# Side-chain changes in a minibinder against a lipocalin-like protein

The surface covered by the binder is a patchwork of strands and loops, with aromatic side chains set among charged and polar ones. It belongs to a lipocalin-like domain-containing protein from Flavobacteriaceae.

Target sequence: MTFILTSCQNEKKLNGTWISAYKFTDNDTIKDYIVGDLPFNELITFDNGNFNYKEFNYGYERNGKFELKGKNLVDFGNDYFVIAGNEYYESEMIDPLTKDSIVFKNYNQNRVYKRLVDSLKNRTPEIKFTGKKFIRNFRKWTDTIHFINDSVYISNSWKFGDSDHFMWEMVNHNGFDILFTENYAPFIIKKQIGNEIYVSIFGNKKEDYILKEIE

Starting minibinder, 71 residues: MSRDRIQKRKIRNEGASQDEAVIATVLRALADEKKGKVTLIVEYNGEVKSVEIDPEDFEPAGNVMVEVDSF

Every structure and every shift in binding described here is predicted, and none is measured. Each mutant is built from and compared with the incumbent, the best design so far. Changed residues always belong to the binder.

## Glu33 to Asn and Pro60 to Ser

This mutant underperforms the starting design in silico. Both changes lie in loops, but neither design has a reliable placement on the target, so contacts offer no explanation.

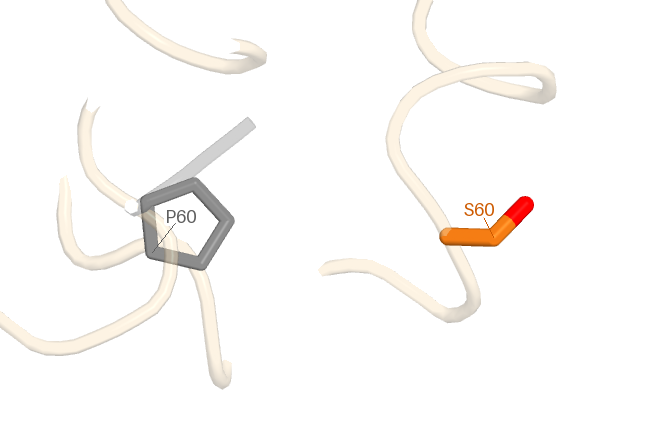
Pro60 to Ser, with the old side chain gray and the new one orange; target residues, blue in close-ups, are too distant to appear. In every panel, a dashed line is a polar contact in that particular model; only those that persist from model to model count as bonds in the text.

## Gln7 to Tyr and Arg28 to Leu

The modelled interaction gets weaker. With one change in a loop and the other in the second strand, the binder's position remains uncertain.

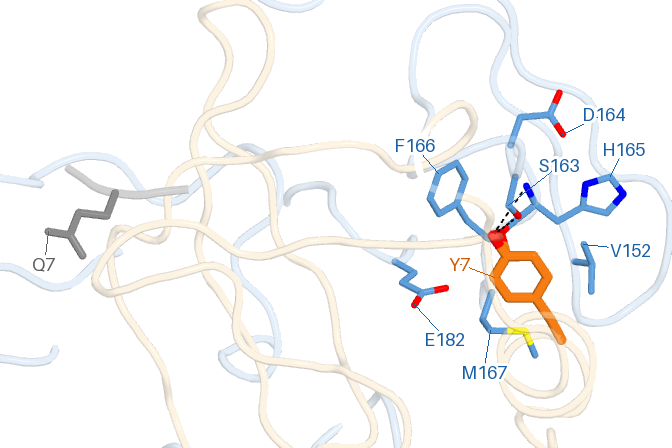
Gln7 to Tyr, with target Ser163, His165, Phe166 and Glu182.

## Asp32 to Thr

Removing this charge from the second strand also underperforms in silico, again without a dependable pose to interpret. The starting design remains the incumbent.

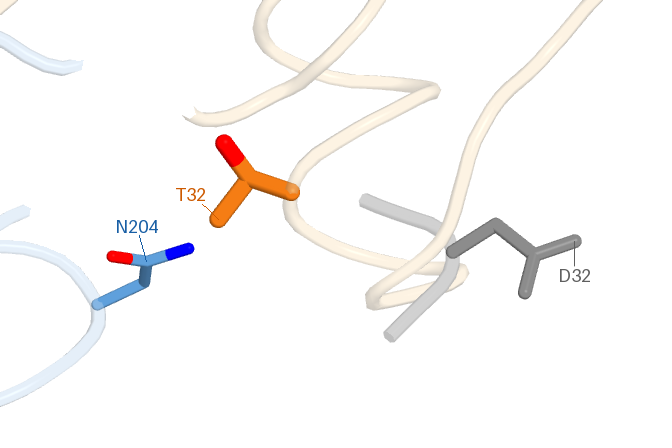
Asp32 to Thr, with target Asn204.

## Pro55 to Glu and Ala61 to Asn

The modelled interaction gets much stronger, and this mutant becomes the incumbent. The binder now has a well-defined pose. Glu55 forms a salt bridge with target Lys31 and a hydrogen bond to target Tyr33. Asn61 rests against target Pro39, Phe40 and Ala185 and hydrogen-bonds to the Phe40 backbone.

Neither original loop residue has a side chain capable of these polar bonds. That plausibly explains the gain, though the credit cannot be divided between the changes.

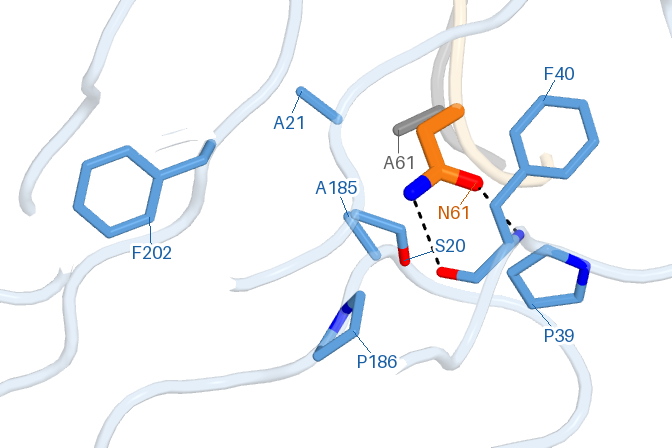
Ala61 to Asn, among target Ala21, Pro39, Phe40 and Ala185.

## Ile6 to Arg

Arginine outperforms isoleucine in silico and is carried forward. In this loop, Ile6 only grazes target Asp37 and Phe160, and Arg6 only grazes target Val35, Gly36 and Leu38. The benefit may be indirect: binder Gln7 gains a backbone-to-backbone hydrogen bond with target Val35, Glu55 a backbone bond to target Asn204, and Met65 contact with target Asp143.

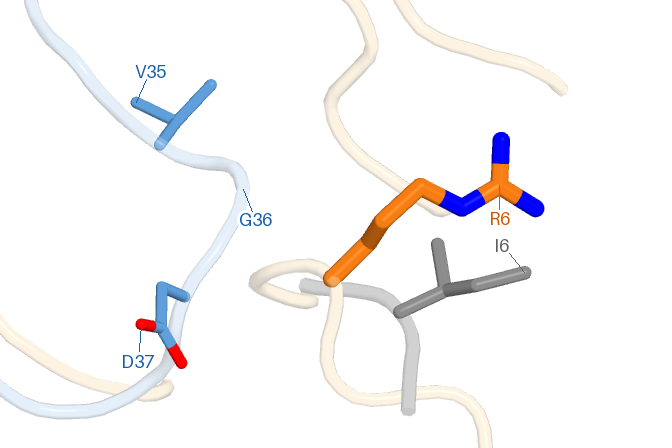
Ile6 to Arg, beside target Val35, Gly36 and Asp37.

## Gln7 to Ile and Met65 to Asp

This pair underperforms badly in silico, and the pose becomes uncertain. In the incumbent, Gln7 lies against target Val35 and Leu38, while Met65, in the fifth strand, meets target Trp141, Asp143 and Trp158. Aspartate probably suits those aromatic and acidic neighbours poorly, but it is not tested alone.

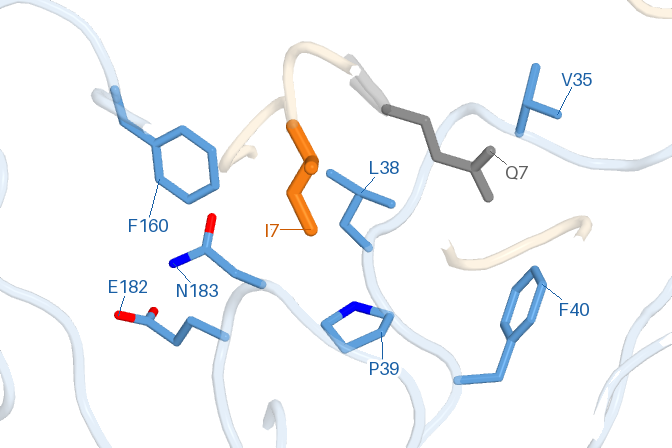
Gln7 to Ile, with target Val35, Leu38 and Phe160.

## Lys10 to Ala and Val64 to Leu

A far weaker modelled interaction results. Lys10, in the first strand, lies along target Trp141 and Trp158 and hydrogen-bonds to target Ser157; alanine, presumably too short, keeps no lasting contact. Position 64 is marginal with either residue. Salt bridges to target Glu182 and Arg139 also disappear.

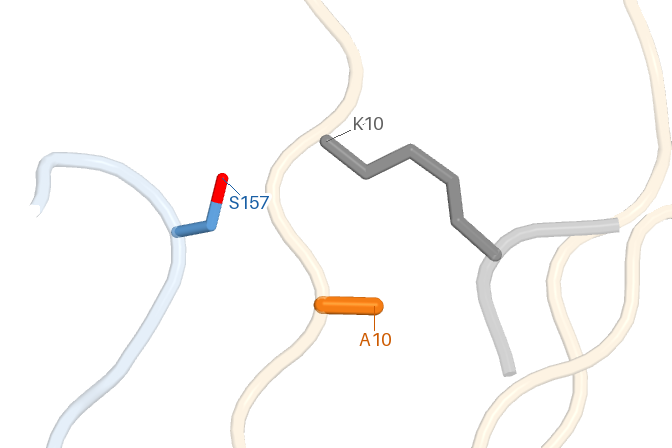
Lys10 to Ala, with target Ser157.

## Glu59 to Ser and Gly62 to Met

The mutant underperforms by a wide margin in silico and cannot be placed reliably. Serine cannot reproduce the salt bridge from Glu59 to target Arg139, although it removes a like charge near target Glu207. Methionine may crowd the loop where Gly62 skims target Leu38, Pro39, Asn183 and Ala185.

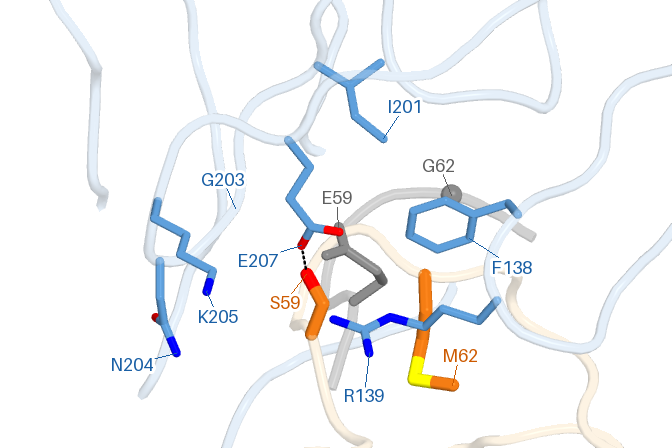
Glu59 to Ser and Gly62 to Met, with target Phe138, Arg139 and Glu207.

## Arg12 to Pro and Glu56 to Trp

Here the modelled interaction weakens sharply, leaving no trustworthy pose. Arg12 normally contacts target Trp141 and bonds to the backbone of target Lys140, whereas Glu56 only brushes target Arg139 and Lys205. Proline lacks a backbone NH and may disrupt the first strand; tryptophan's bulk could also contribute.

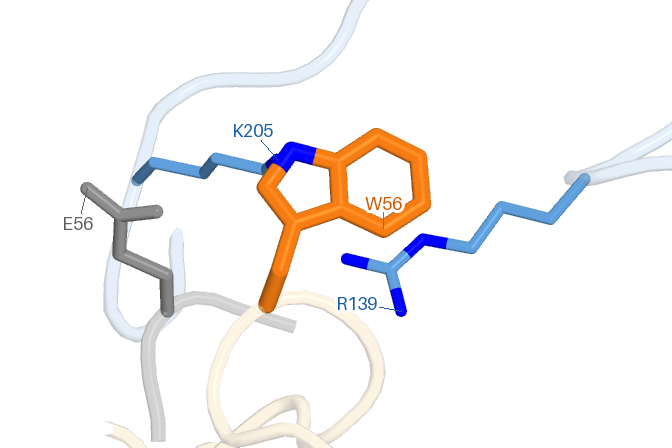
Glu56 to Trp, with target Arg139 and Lys205.

## Asn61 to Ser and Met65 to Gln

In silico, this mutant greatly underperforms the incumbent. Ser61 touches target Ala21 but gives up asparagine's packing and its bond to target Phe40. Gln65 keeps contact with both target tryptophans and adds a hydrogen bond to target Asp143. However, the binder shifts, pulling its Lys8 off target Trp158 and its Lys10 off target Trp141.

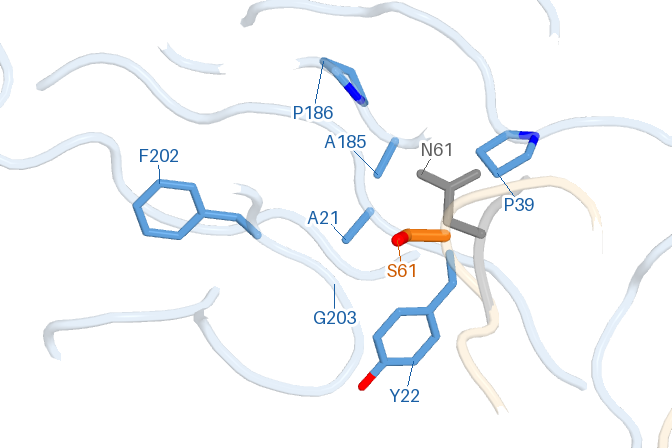
Asn61 to Ser, with target Ala21, Pro39 and Ala185.

## Asp4 to Asn

The modelled interaction becomes much weaker. Asp4 hardly reaches target Phe160, while Asn4 makes a backbone hydrogen bond to target Asp37, so this loop residue's own contacts do not explain the drop. Loss of the backbone bond between binder Gln7 and target Val35 may matter more.

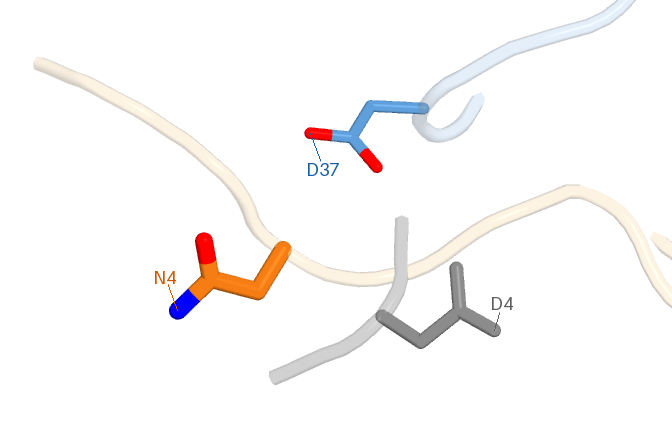
Asp4 to Asn, beside target Asp37.

## Asn61 to His

Histidine underperforms asparagine heavily in silico, and the pose is no longer well defined. This single change shows that position 61 matters in its own right. The ring is probably too large or differently shaped for the niche at target Pro39, Phe40 and Ala185.

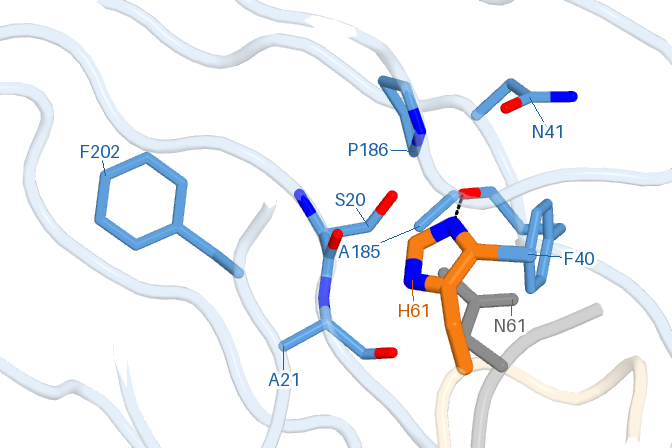
Asn61 to His, among target Ala21, Phe40 and Ala185.

## Gln7 to Met and Asn61 to Asp

Together these changes greatly weaken the modelled interaction. Met7 still touches target Val35 but loses the backbone bond. Asp61 still touches target Phe40 but no longer bonds to it. Aspartate has asparagine's shape without its hydrogen-bond donor, which may account for part of the loss.

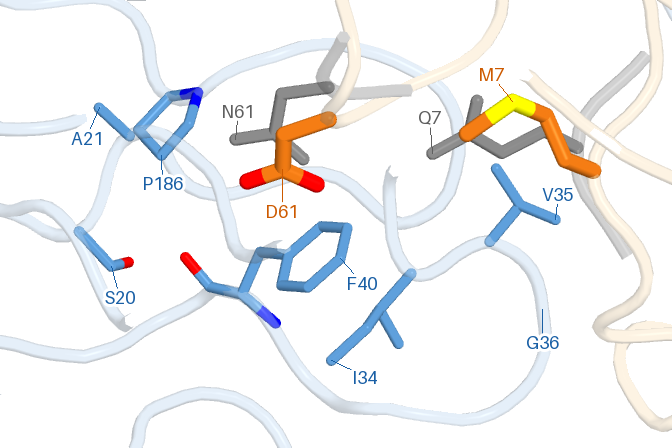
Asn61 to Asp and Gln7 to Met, with target Ala21, Val35 and Phe40.

## Gln7 to Tyr and Glu56 to Asp

This combination underperforms severely in silico. Tyr7 leaves target Val35 and Leu38 for target Gly36, Asp37 and Phe160. Asp56 gains a backbone bond to target Arg139, but binder Glu59 loses its salt bridge there, and binder Lys8 and Lys10 lose target Trp158. The new contacts apparently fail to compensate.

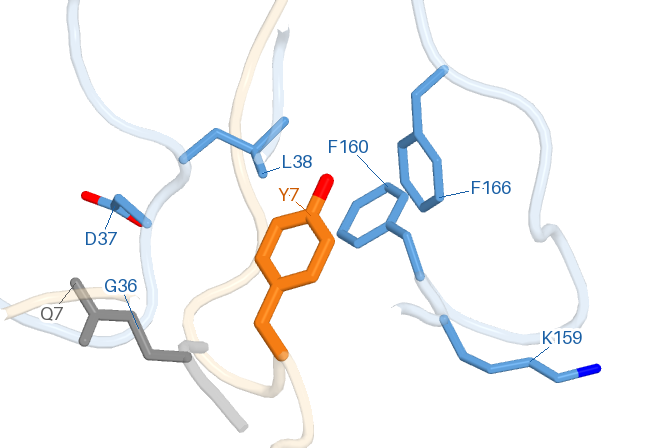
Gln7 to Tyr, with target Gly36, Asp37 and Phe160.

## Glu33 to Pro and Glu55 to Asp

The modelled interaction is far weaker than the incumbent's. Position 33 only skims target Thr29 before and after. Asp55 keeps glutamate's charge yet loses the bonds to target Lys31 and Tyr33, and the binder moves. Shorter reach is a likely cause, although proline may also distort its loop.

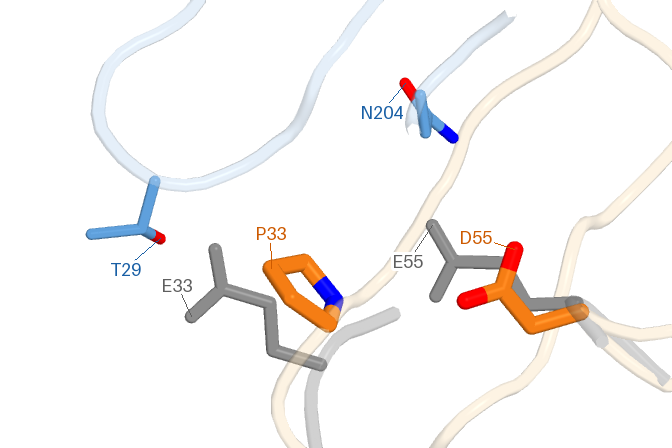
Glu55 to Asp and Glu33 to Pro, with target Thr29 and Asn204.

## Arg9 to Ala and Asn63 to Thr

This mutant outperforms the incumbent in silico and replaces it. Arg9, in the first strand, scarcely touches target Trp158, so alanine gives up little. In its loop, Thr63 preserves the packing against target Trp158 and the backbone pairing with target Asn183, and its hydroxyl bonds to that residue's backbone.

Elsewhere, binder Arg3 gains a hydrogen bond to target Ser163, and Asn61 exchanges packing for a backbone bond with target Ala185. The loops may sit better, but neither change can be credited alone.

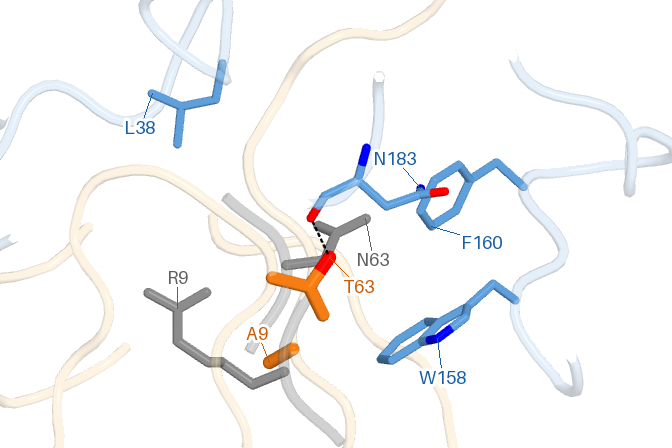
Asn63 to Thr and Arg9 to Ala, with target Leu38, Trp158, Phe160 and Asn183.

## Arg5 to His

With histidine, the modelled interaction gets much weaker. From its loop, Arg5 forms a salt bridge with target Glu182 and hydrogen-bonds to target Asn57 and the backbone of target Leu38. Histidine, shorter and mostly neutral, keeps only contact with target Asp37 and backbone pairing with Leu38. The site appears to need arginine's reach and charge.

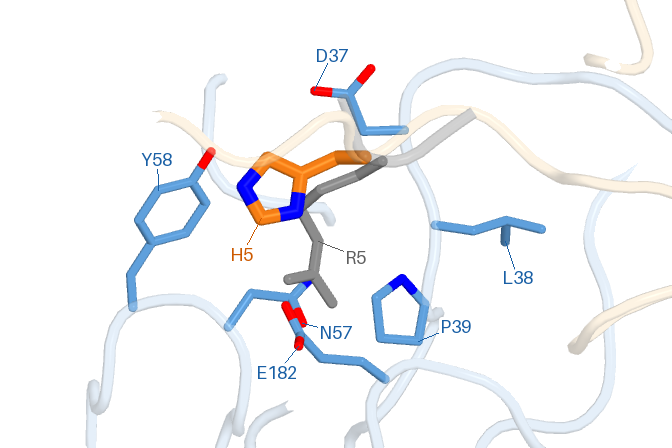
Arg5 to His, with target Asp37, Leu38, Asn57 and Glu182.

## What this target wants from a binder

The best design carries Ile6 to Arg, Arg9 to Ala, Pro55 to Glu, Ala61 to Asn and Asn63 to Thr, and it far outperforms the start in silico.

Its sequence: MSRDRRQKAKIRNEGASQDEAVIATVLRALADEKKGKVTLIVEYNGEVKSVEIDEEDFEPNGTVMVEVDSF

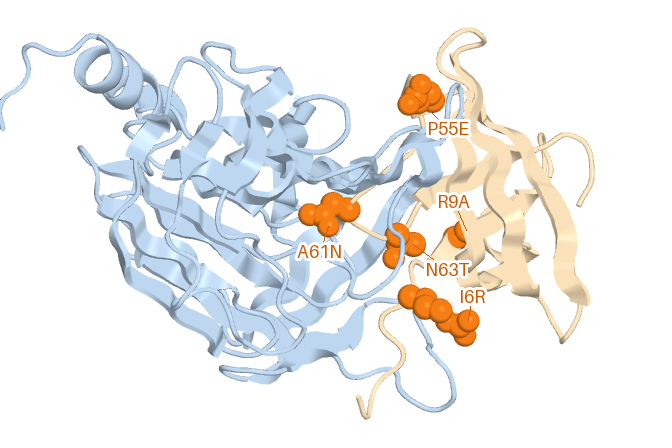
The final complex, with the target pale blue, the binder pale orange and side chains that differ from the start as orange spheres.

The predictions favor polar side chains of the right length in the binder's loops. The clearest cases are a small amide at 61, against target Phe40, and arginine at 5, reaching target Glu182. Paired changes support, less directly, glutamate at 55 for target Lys31 and Tyr33, and threonine at 63 for target Asn183. They also support the long side chains of Lys10, Arg12 and Met65 against target Trp141. Asp4 and Arg6 are favored despite little direct contact.

Backbone pairing appears to matter too. Binder Ala29 and Ala31 pair with target Tyr33 and Lys31, though neither is varied, and the bond from binder Gln7 to target Val35 repeatedly vanishes in mutants predicted to bind more weakly.

The predictions disfavor shortening the side chains that form salt bridges, and replacing Asn61 with something smaller, bulkier or acidic. Even conservative changes deserve caution, since the modelled losses often reach well beyond the changed residue.